Editing a minibinder against a helix-turn-helix motif

Target, a helix-turn-helix motif: MPSPLGDKIRALRKQKKLSLEQLAELTDSSKSYIWELENKDDPKPSAEKIGKIATVLEVTTEFLLTESATTPDEEVLDEAFFRKYKNMSEPDKKKIRKILDAWEDE

Starting binder: MMEEFKRRLRGFLREAEELAAQLSDPGERRRKVRAHYKAARLGVRTVRDNPGSARQLADIILSAMAMEIARLRSLAERQKREAAQ

Structure prediction before any mutation:
């Protein structure tokens, strides 16, 4: 049974459209190493590997290691959106907020 | 770039329709589908009207659509669990 960490790595990898092989290559890891991280129920990756994975997936190591009450898919997608949004100019944030209002007007 | 953006939006809209159909209340089904379509229409207009930021805007709009689809999926699954009580 996959761990919360493994589920987050898989969700982030799929969100960035990376294969297992591509993530392994980018993190100087074997494909089997990444597969085990994503699919074993108690993975124990080194701090060095977690750091490389976090860098490639553009999140903090804290995000990867923190447990949450929401599903990993929701948590990953919320983080990806917020990371993009907070770095936008204020005029562009206003444009995005108008779009987000579509879901609030129901 | 605009054609790829629209293609991805259409994929999200199809998924929204499928997920909303799983909701128990017909009014809620209609409201959820309408909201996703409104967001998609505003998204297309926003990207079209802002060519200097189009790539960045398209990227974040797709991210928002994905986020809202995940929330809709969780809602549909929660309603199924509650109905099974």
């Amino acid at each position: 049974m996959p761990s919360p960490l493994g589920d987050k790595i898989r969700a982030l990898r799929k969100q960035k459209k990376l294969s297992l092989e591509q993530l392994a290559e980018l993190t100087d890891s074997s494909k089997s190493y990444i597969w085990e991280l994503e699919n074993k129920d108690d993975p124990k990756p080194s701090a060095e590997k977690i750091g490389k994975i976090a860098t490639v997936l553009e999140v903090t190591t804290e995000f990867l290691l923190t447990e949450s009450a929401t599903t990993p898919d929701e948590e990953v997608l919320d983080e990806a959106f917020f990371r993009k949004y907070k770095n936008m100019s204020e005029p562009d944030k206003k444009k995005i907020r108008k779009i987000l209002d579509a879901w609030e007007d129901e | 770039m605009m054609e790829e953006f629209k293609r991805r939006l259409r994929g999200f809209l199809r998924e929204a329709e499928e997920l909303a159909a799983q909701l128990s209340d017909p009014g809620e089904r209609r409201r959820k589908v309408r909201a996703h379509y409104k967001a998609a229409r505003l998204g297309v207009r926003t990207v079209r009207d802002n060519p200097g930021s189009a790539r960045q805007l398209a990227d974040i709009i797709l991210s928002a659509m994905a986020m809202e689809i995940a929330r809709l999926r969780s809602l549909a699954e929660r309603q199924k669990r509650e109905a099974a009580q």

All structures and binding effects described here are computed predictions, not measurements.

1. Problem: How do the binder edits K38Q and A64Y look for binding? Solution: Very poor; predicted binding deteriorates sharply. In the starting design, K38 in helix 2 rests against target A102, and A64 in helix 3 against target F81 and W103. The variant has no reliable modelled pose. Tyrosine may be too bulky beside those rings, though the edits are not separated.

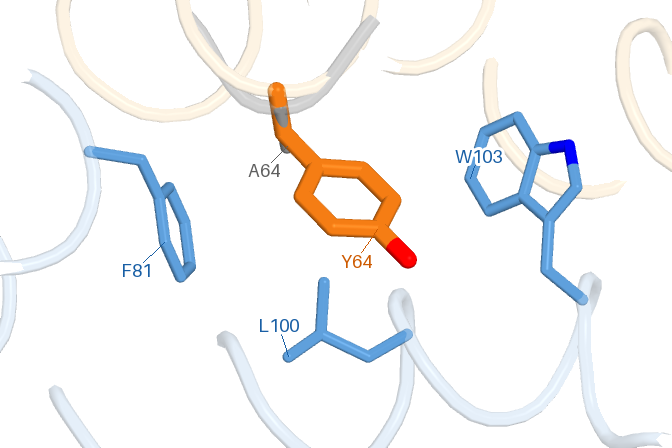
A64Y beside target F81, L100 and W103, with the old side chain gray, the new one orange and target residues blue. Only one of the repeated predictions is pictured each time, with dashes for its possible hydrogen bonds; the text goes by what most predictions agree on, which may be fewer bonds.

2. Problem: Could you tell me whether A35Y with A66Y improves affinity for the target? Solution: No, predicted affinity drops steeply. Binder A35 in helix 2 lies against target W103, while A66 in helix 3 only grazes target L77. With both tyrosines in place, no dependable pose emerges, perhaps because a ring cannot fit where a methyl group sits.

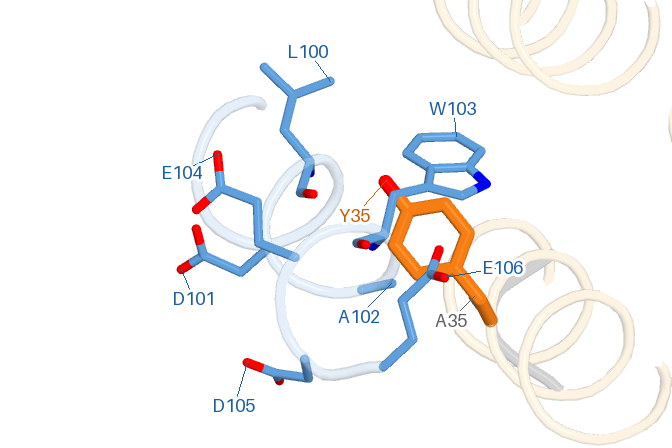
A35Y, with the variant laid onto the earlier pose, near target residues L100 to E106.

3. Problem: How would you characterise the impact of D59Y and M67F on the bound state? Solution: The modelled bound state is greatly destabilised. In binder helix 3, D59 forms a salt bridge with target K84, and M67 lies against target D78 and F81. Tyrosine removes the charge and phenylalanine replaces a flexible chain with a rigid ring; either could explain why the pose becomes uncertain.

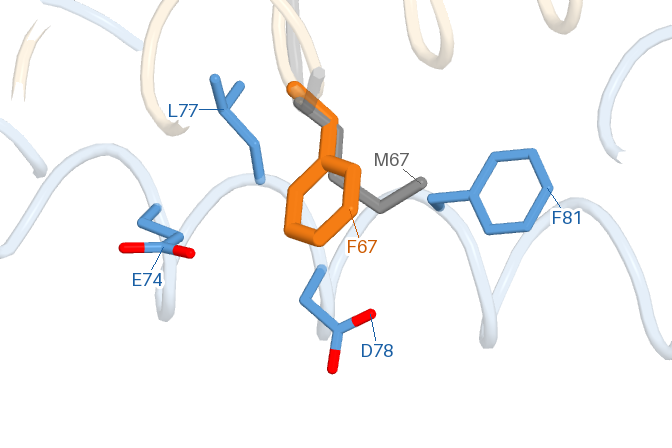
M67F near target E74, L77, D78 and F81.

4. Problem: Should the Q56T, M65F variant be considered a downgrade from the running best? Solution: No, it is a predicted upgrade and becomes the running best. In binder helix 3, Q56 only brushes target M88 and D92, and T56 makes no lasting contact. F65, like the methionine, meets target W103, and ring against ring may fit better, though neither edit is isolated. The gain comes despite binder T46 and D59 losing their packing against target K95 and K84, respectively.

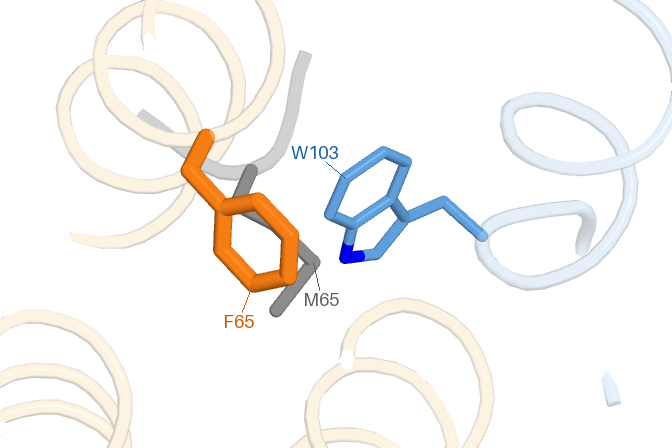
M65F beside target W103.

5. Problem: Do G43F, L57H and A64E give better affinity than the running best has? Solution: No, far poorer predicted affinity, and no trustworthy pose. Binder G43 in helix 2 just reaches target I99. In helix 3, L57 contacts target D92 and I96, and A64 contacts F81 and W103. The edits bring bulk, polarity and charge to a mostly nonpolar surface, so crowding or the cost of burying polar groups is plausible.

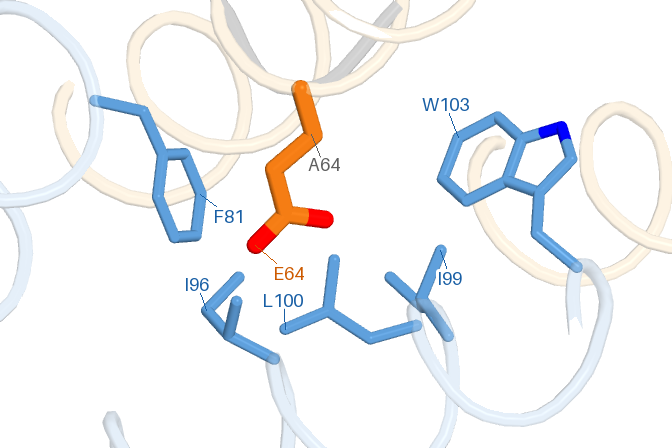
A64E, with the variant laid onto the earlier pose, near target F81, I96, I99, L100 and W103.

6. Problem: Do F12L and T56N undermine what the running best does well? Solution: No, the variant keeps pace in predicted binding, but is not carried forward. Neither binder position 12 in helix 1 nor 56 in helix 3 holds a steady target contact before or after, which probably explains the tolerance. Binder T46 regains target K95 without evident benefit.

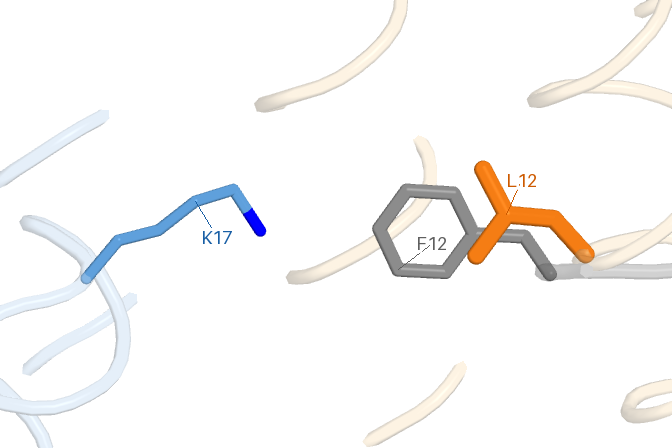
F12L, shown with target K17.

7. Problem: How do A39I and E68D look for binding? Solution: Very poor; predicted binding falls heavily. Binder A39 in helix 2 and E68 in helix 3 both touch target W103 in the running best, whereas the variant cannot be placed with confidence. Branched isoleucine may crowd the tryptophan, or the shorter aspartate may hold its charge awkwardly close to the ring.

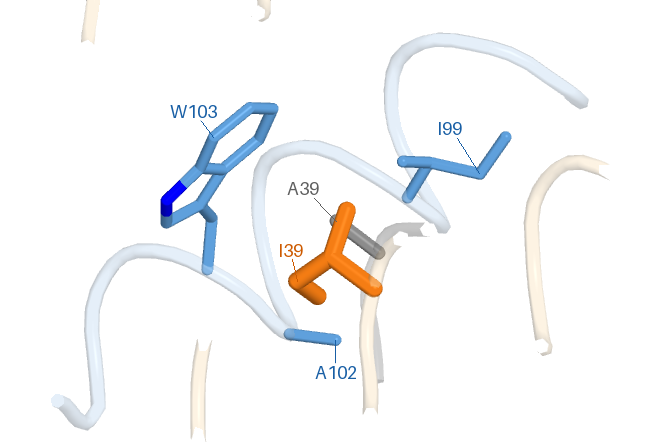
A39I near target I99, A102 and W103.

8. Problem: Could you tell me whether A35W, E68L and A70I improve affinity? Solution: No, expected affinity plunges. Binder A35 and E68 contact target W103, and A70 in helix 3 skims target E74 and L77. The variant adds nonpolar surface yet has no convincing pose. As in variant 2, a large ring at 35 may lack room, although the other edits could contribute.

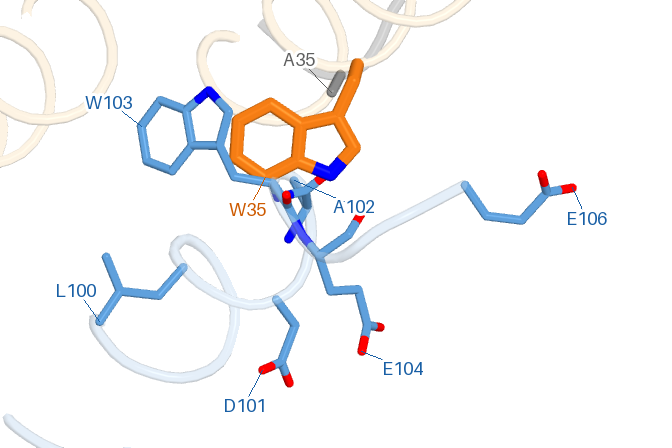
A35W, with the variant laid onto the earlier pose, near target A102, W103 and E106.

9. Problem: What is the impact of D59A and R73Y on the bound state? Solution: The predicted bound state is strongly destabilised, leaving the pose in doubt. In binder helix 3, R73 has no steady target contact, but D59 pairs with target K84, which alanine cannot do. Variant 3 also removes this acid, so the salt bridge may matter, though neither variant tests it alone.

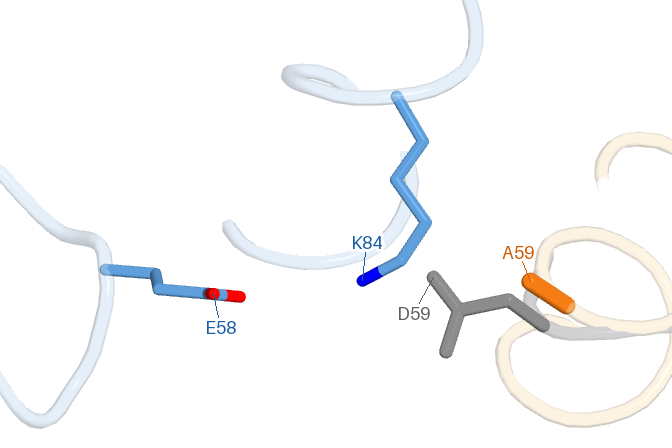
D59A near target E58 and K84.

10. Problem: Is the I61T, E68Q variant a downgrade? Solution: No, a predicted upgrade, and the new running best. In binder helix 3, T61 only grazes target I96 and I99, which isoleucine presses against, while Q68 keeps the contact with target W103. Binder K32 replaces R31 against target E106 and forms a salt bridge, and binder S53 gains a hydrogen bond to target D92. These links may help, as may a neutral amide beside the tryptophan, but neither edit can take sole credit.

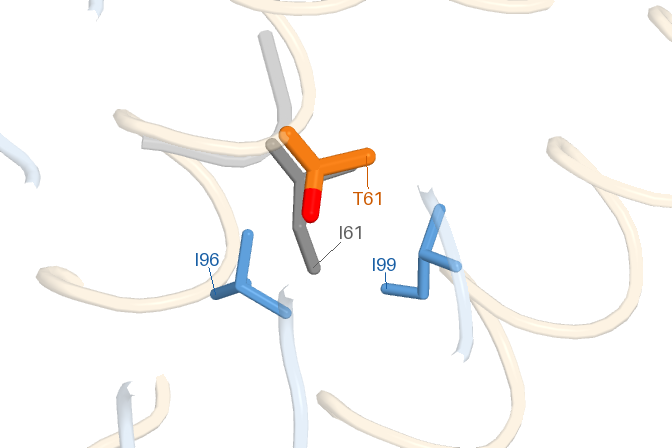
I61T beside target I96 and I99.

11. Problem: Do K38Q, A70L and R71A give better affinity than the running best has? Solution: No, much poorer computed affinity, with no secure pose. Binder K38 contacts target A102; in helix 3, A70 and R71 lie against target E74, and R71 forms a salt bridge with target D78. Losing positive charge opposite an acidic surface is a likely cost, and leucine may also crowd E74.

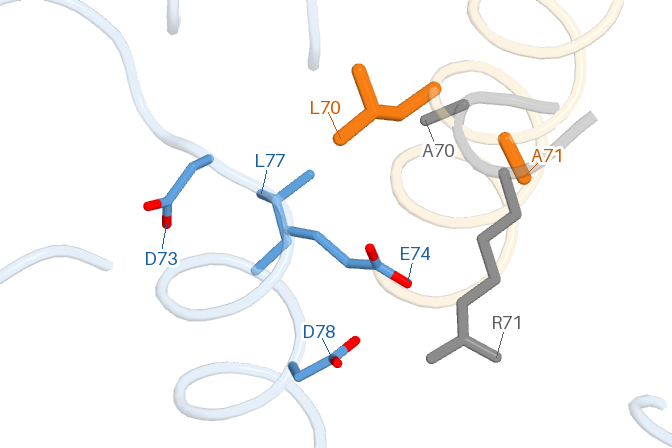
A70L and R71A near target D73, E74, L77 and D78.

12. Problem: Do L57K and I60Y undermine what the running best does well? Solution: Yes, they severely undermine predicted binding. In binder helix 3, L57 meets target D92, K95 and I96, while I60 nestles among target F81, K84, Y85, M88 and I96. The variant has no reliable pose. Lysine could pair with D92, but may be unwelcome beside K95 and I96, and tyrosine may overfill the space at 60.

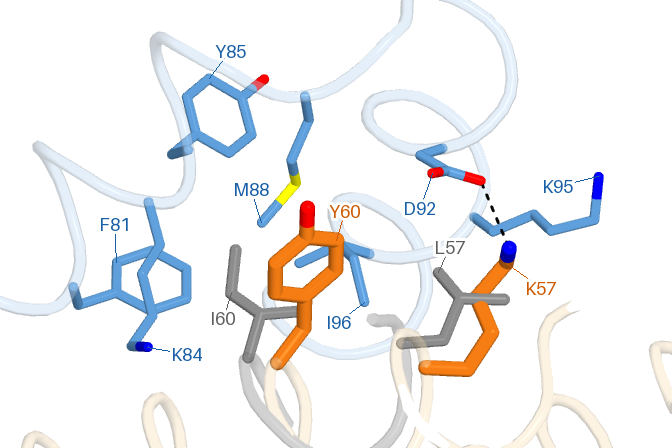
I60Y and L57K near target F81, K84, Y85, M88, D92, K95 and I96.

13. Problem: How do A35I and L42D look for binding? Solution: Very poor; modelled binding deteriorates greatly. Both helix 2 positions keep their partners, 35 touching target W103 and 42 touching target I99. Binder L57 loses target I96, while binder R31 regains target E106. Contact alone evidently is not enough: aspartate against nonpolar I99 probably sheds water without compensation, and isoleucine may crowd W103.

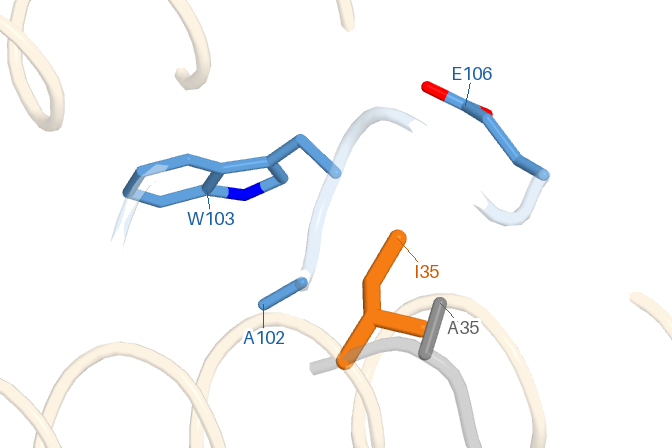
A35I near target A102, W103 and E106.

14. Problem: Could you tell me whether M67H and R71N improve affinity? Solution: No, predicted affinity falls a long way, and the pose is unresolved. In binder helix 3, M67 spans target L77, D78 and F81, while R71 touches target E74 and pairs with D78. Histidine is more polar and less pliable than methionine, and asparagine cannot form the salt bridge. Either loss could be responsible.

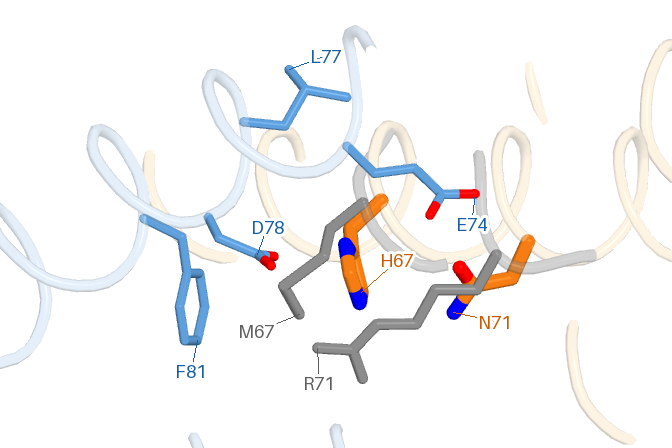
M67H and R71N near target E74, L77, D78 and F81.

15. Problem: How would you characterise the impact of Y37K, S53T and I60T on the bound state? Solution: The modelled bound state is stabilised, and this variant becomes the running best. Binder position 37 in helix 2 has no steady target contact either way. In the loop, T53 keeps the hydrogen bond to target D92 and adds packing there. T60 in helix 3 retains target F81, M88 and I96 but gives up K84 and Y85. Binder S63 gains a hydrogen bond to the F81 backbone, possibly because the smaller residue at 60 lets the helix settle, though the edits are not separated.

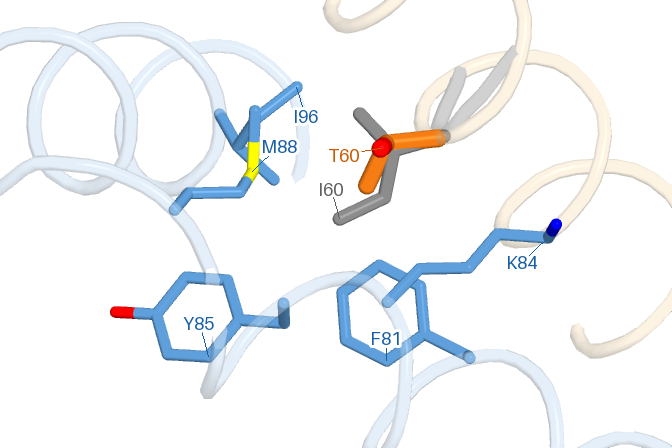
I60T, with the old binder laid onto the new pose, near target F81, K84, Y85, M88 and I96.

16. Problem: Should the S63R, F65L variant be considered a downgrade? Solution: Yes, a predicted downgrade. In binder helix 3, R63 trades serine's hydrogen bond to the target F81 backbone for one to the A80 backbone, and pairs with target E58, but approaches positively charged target K16. Binder D59 also nears like-charged target E58. L65 still touches target W103, yet binder A64 loses W103 and A66 loses target L77. Repulsion and looser packing may outweigh the gains, which include a salt bridge from binder K38 to target D105.

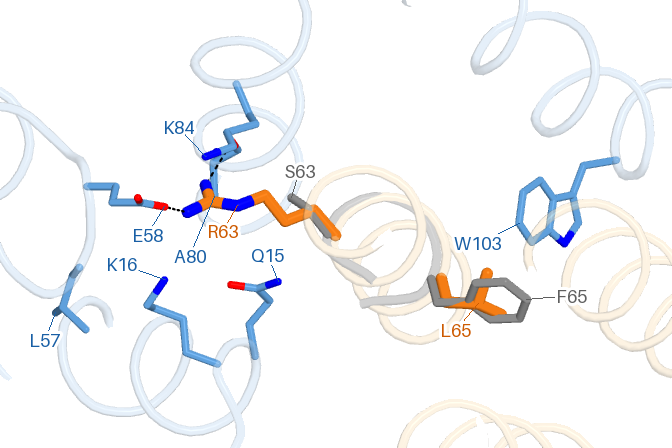
S63R and F65L, with the old binder laid onto the new pose, near target K16, E58, A80, K84 and W103.

The best design overall is variant 15, carrying Y37K, S53T, Q56T, I60T, I61T, M65F and E68Q. It has a confidently modelled interface and is predicted to bind far better than the starting design.

Final binder: MMEEFKRRLRGFLREAEELAAQLSDPGERRRKVRAHKKAARLGVRTVRDNPGTARTLADTTLSAFAMQIARLRSLAERQKREAAQ

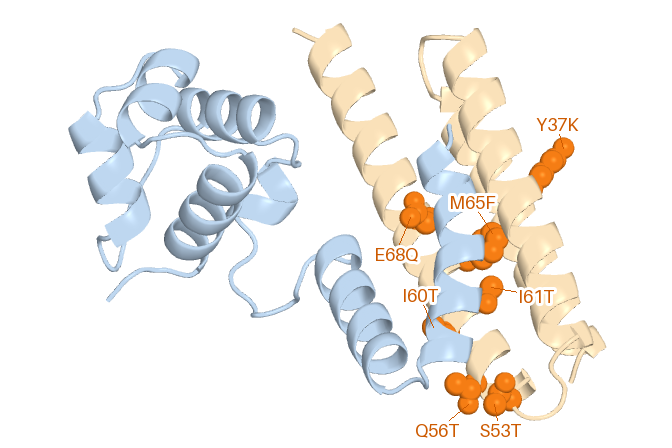
The whole final complex, with the target pale blue, the binder pale orange and side chains that differ from the start as orange spheres.

What does this target want from a binder? Since every variant combines edits, preferences at single positions remain inferences. Around target W103, the predictions favor small alanines at binder positions 35, 39 and 64, a hydrogen-bonding histidine at 36, phenylalanine at 65 and neutral glutamine at 68. They favor nonpolar L42, L57 and M67 against target I99, I96 and F81, respectively, with compact threonines accommodated at 60 and 61.

For polar contacts, they favor hydrogen bonds from binder N50 to target K95, T53 to D92, S63 to the F81 backbone and S74 to E74, along with binder R71 paired to target D78. Keeping binder D59 and K38 also looks prudent. The predictions disfavor enlarging the interface alanines, placing charge against nonpolar target residues, removing the arginine at 71 and bringing like charges together.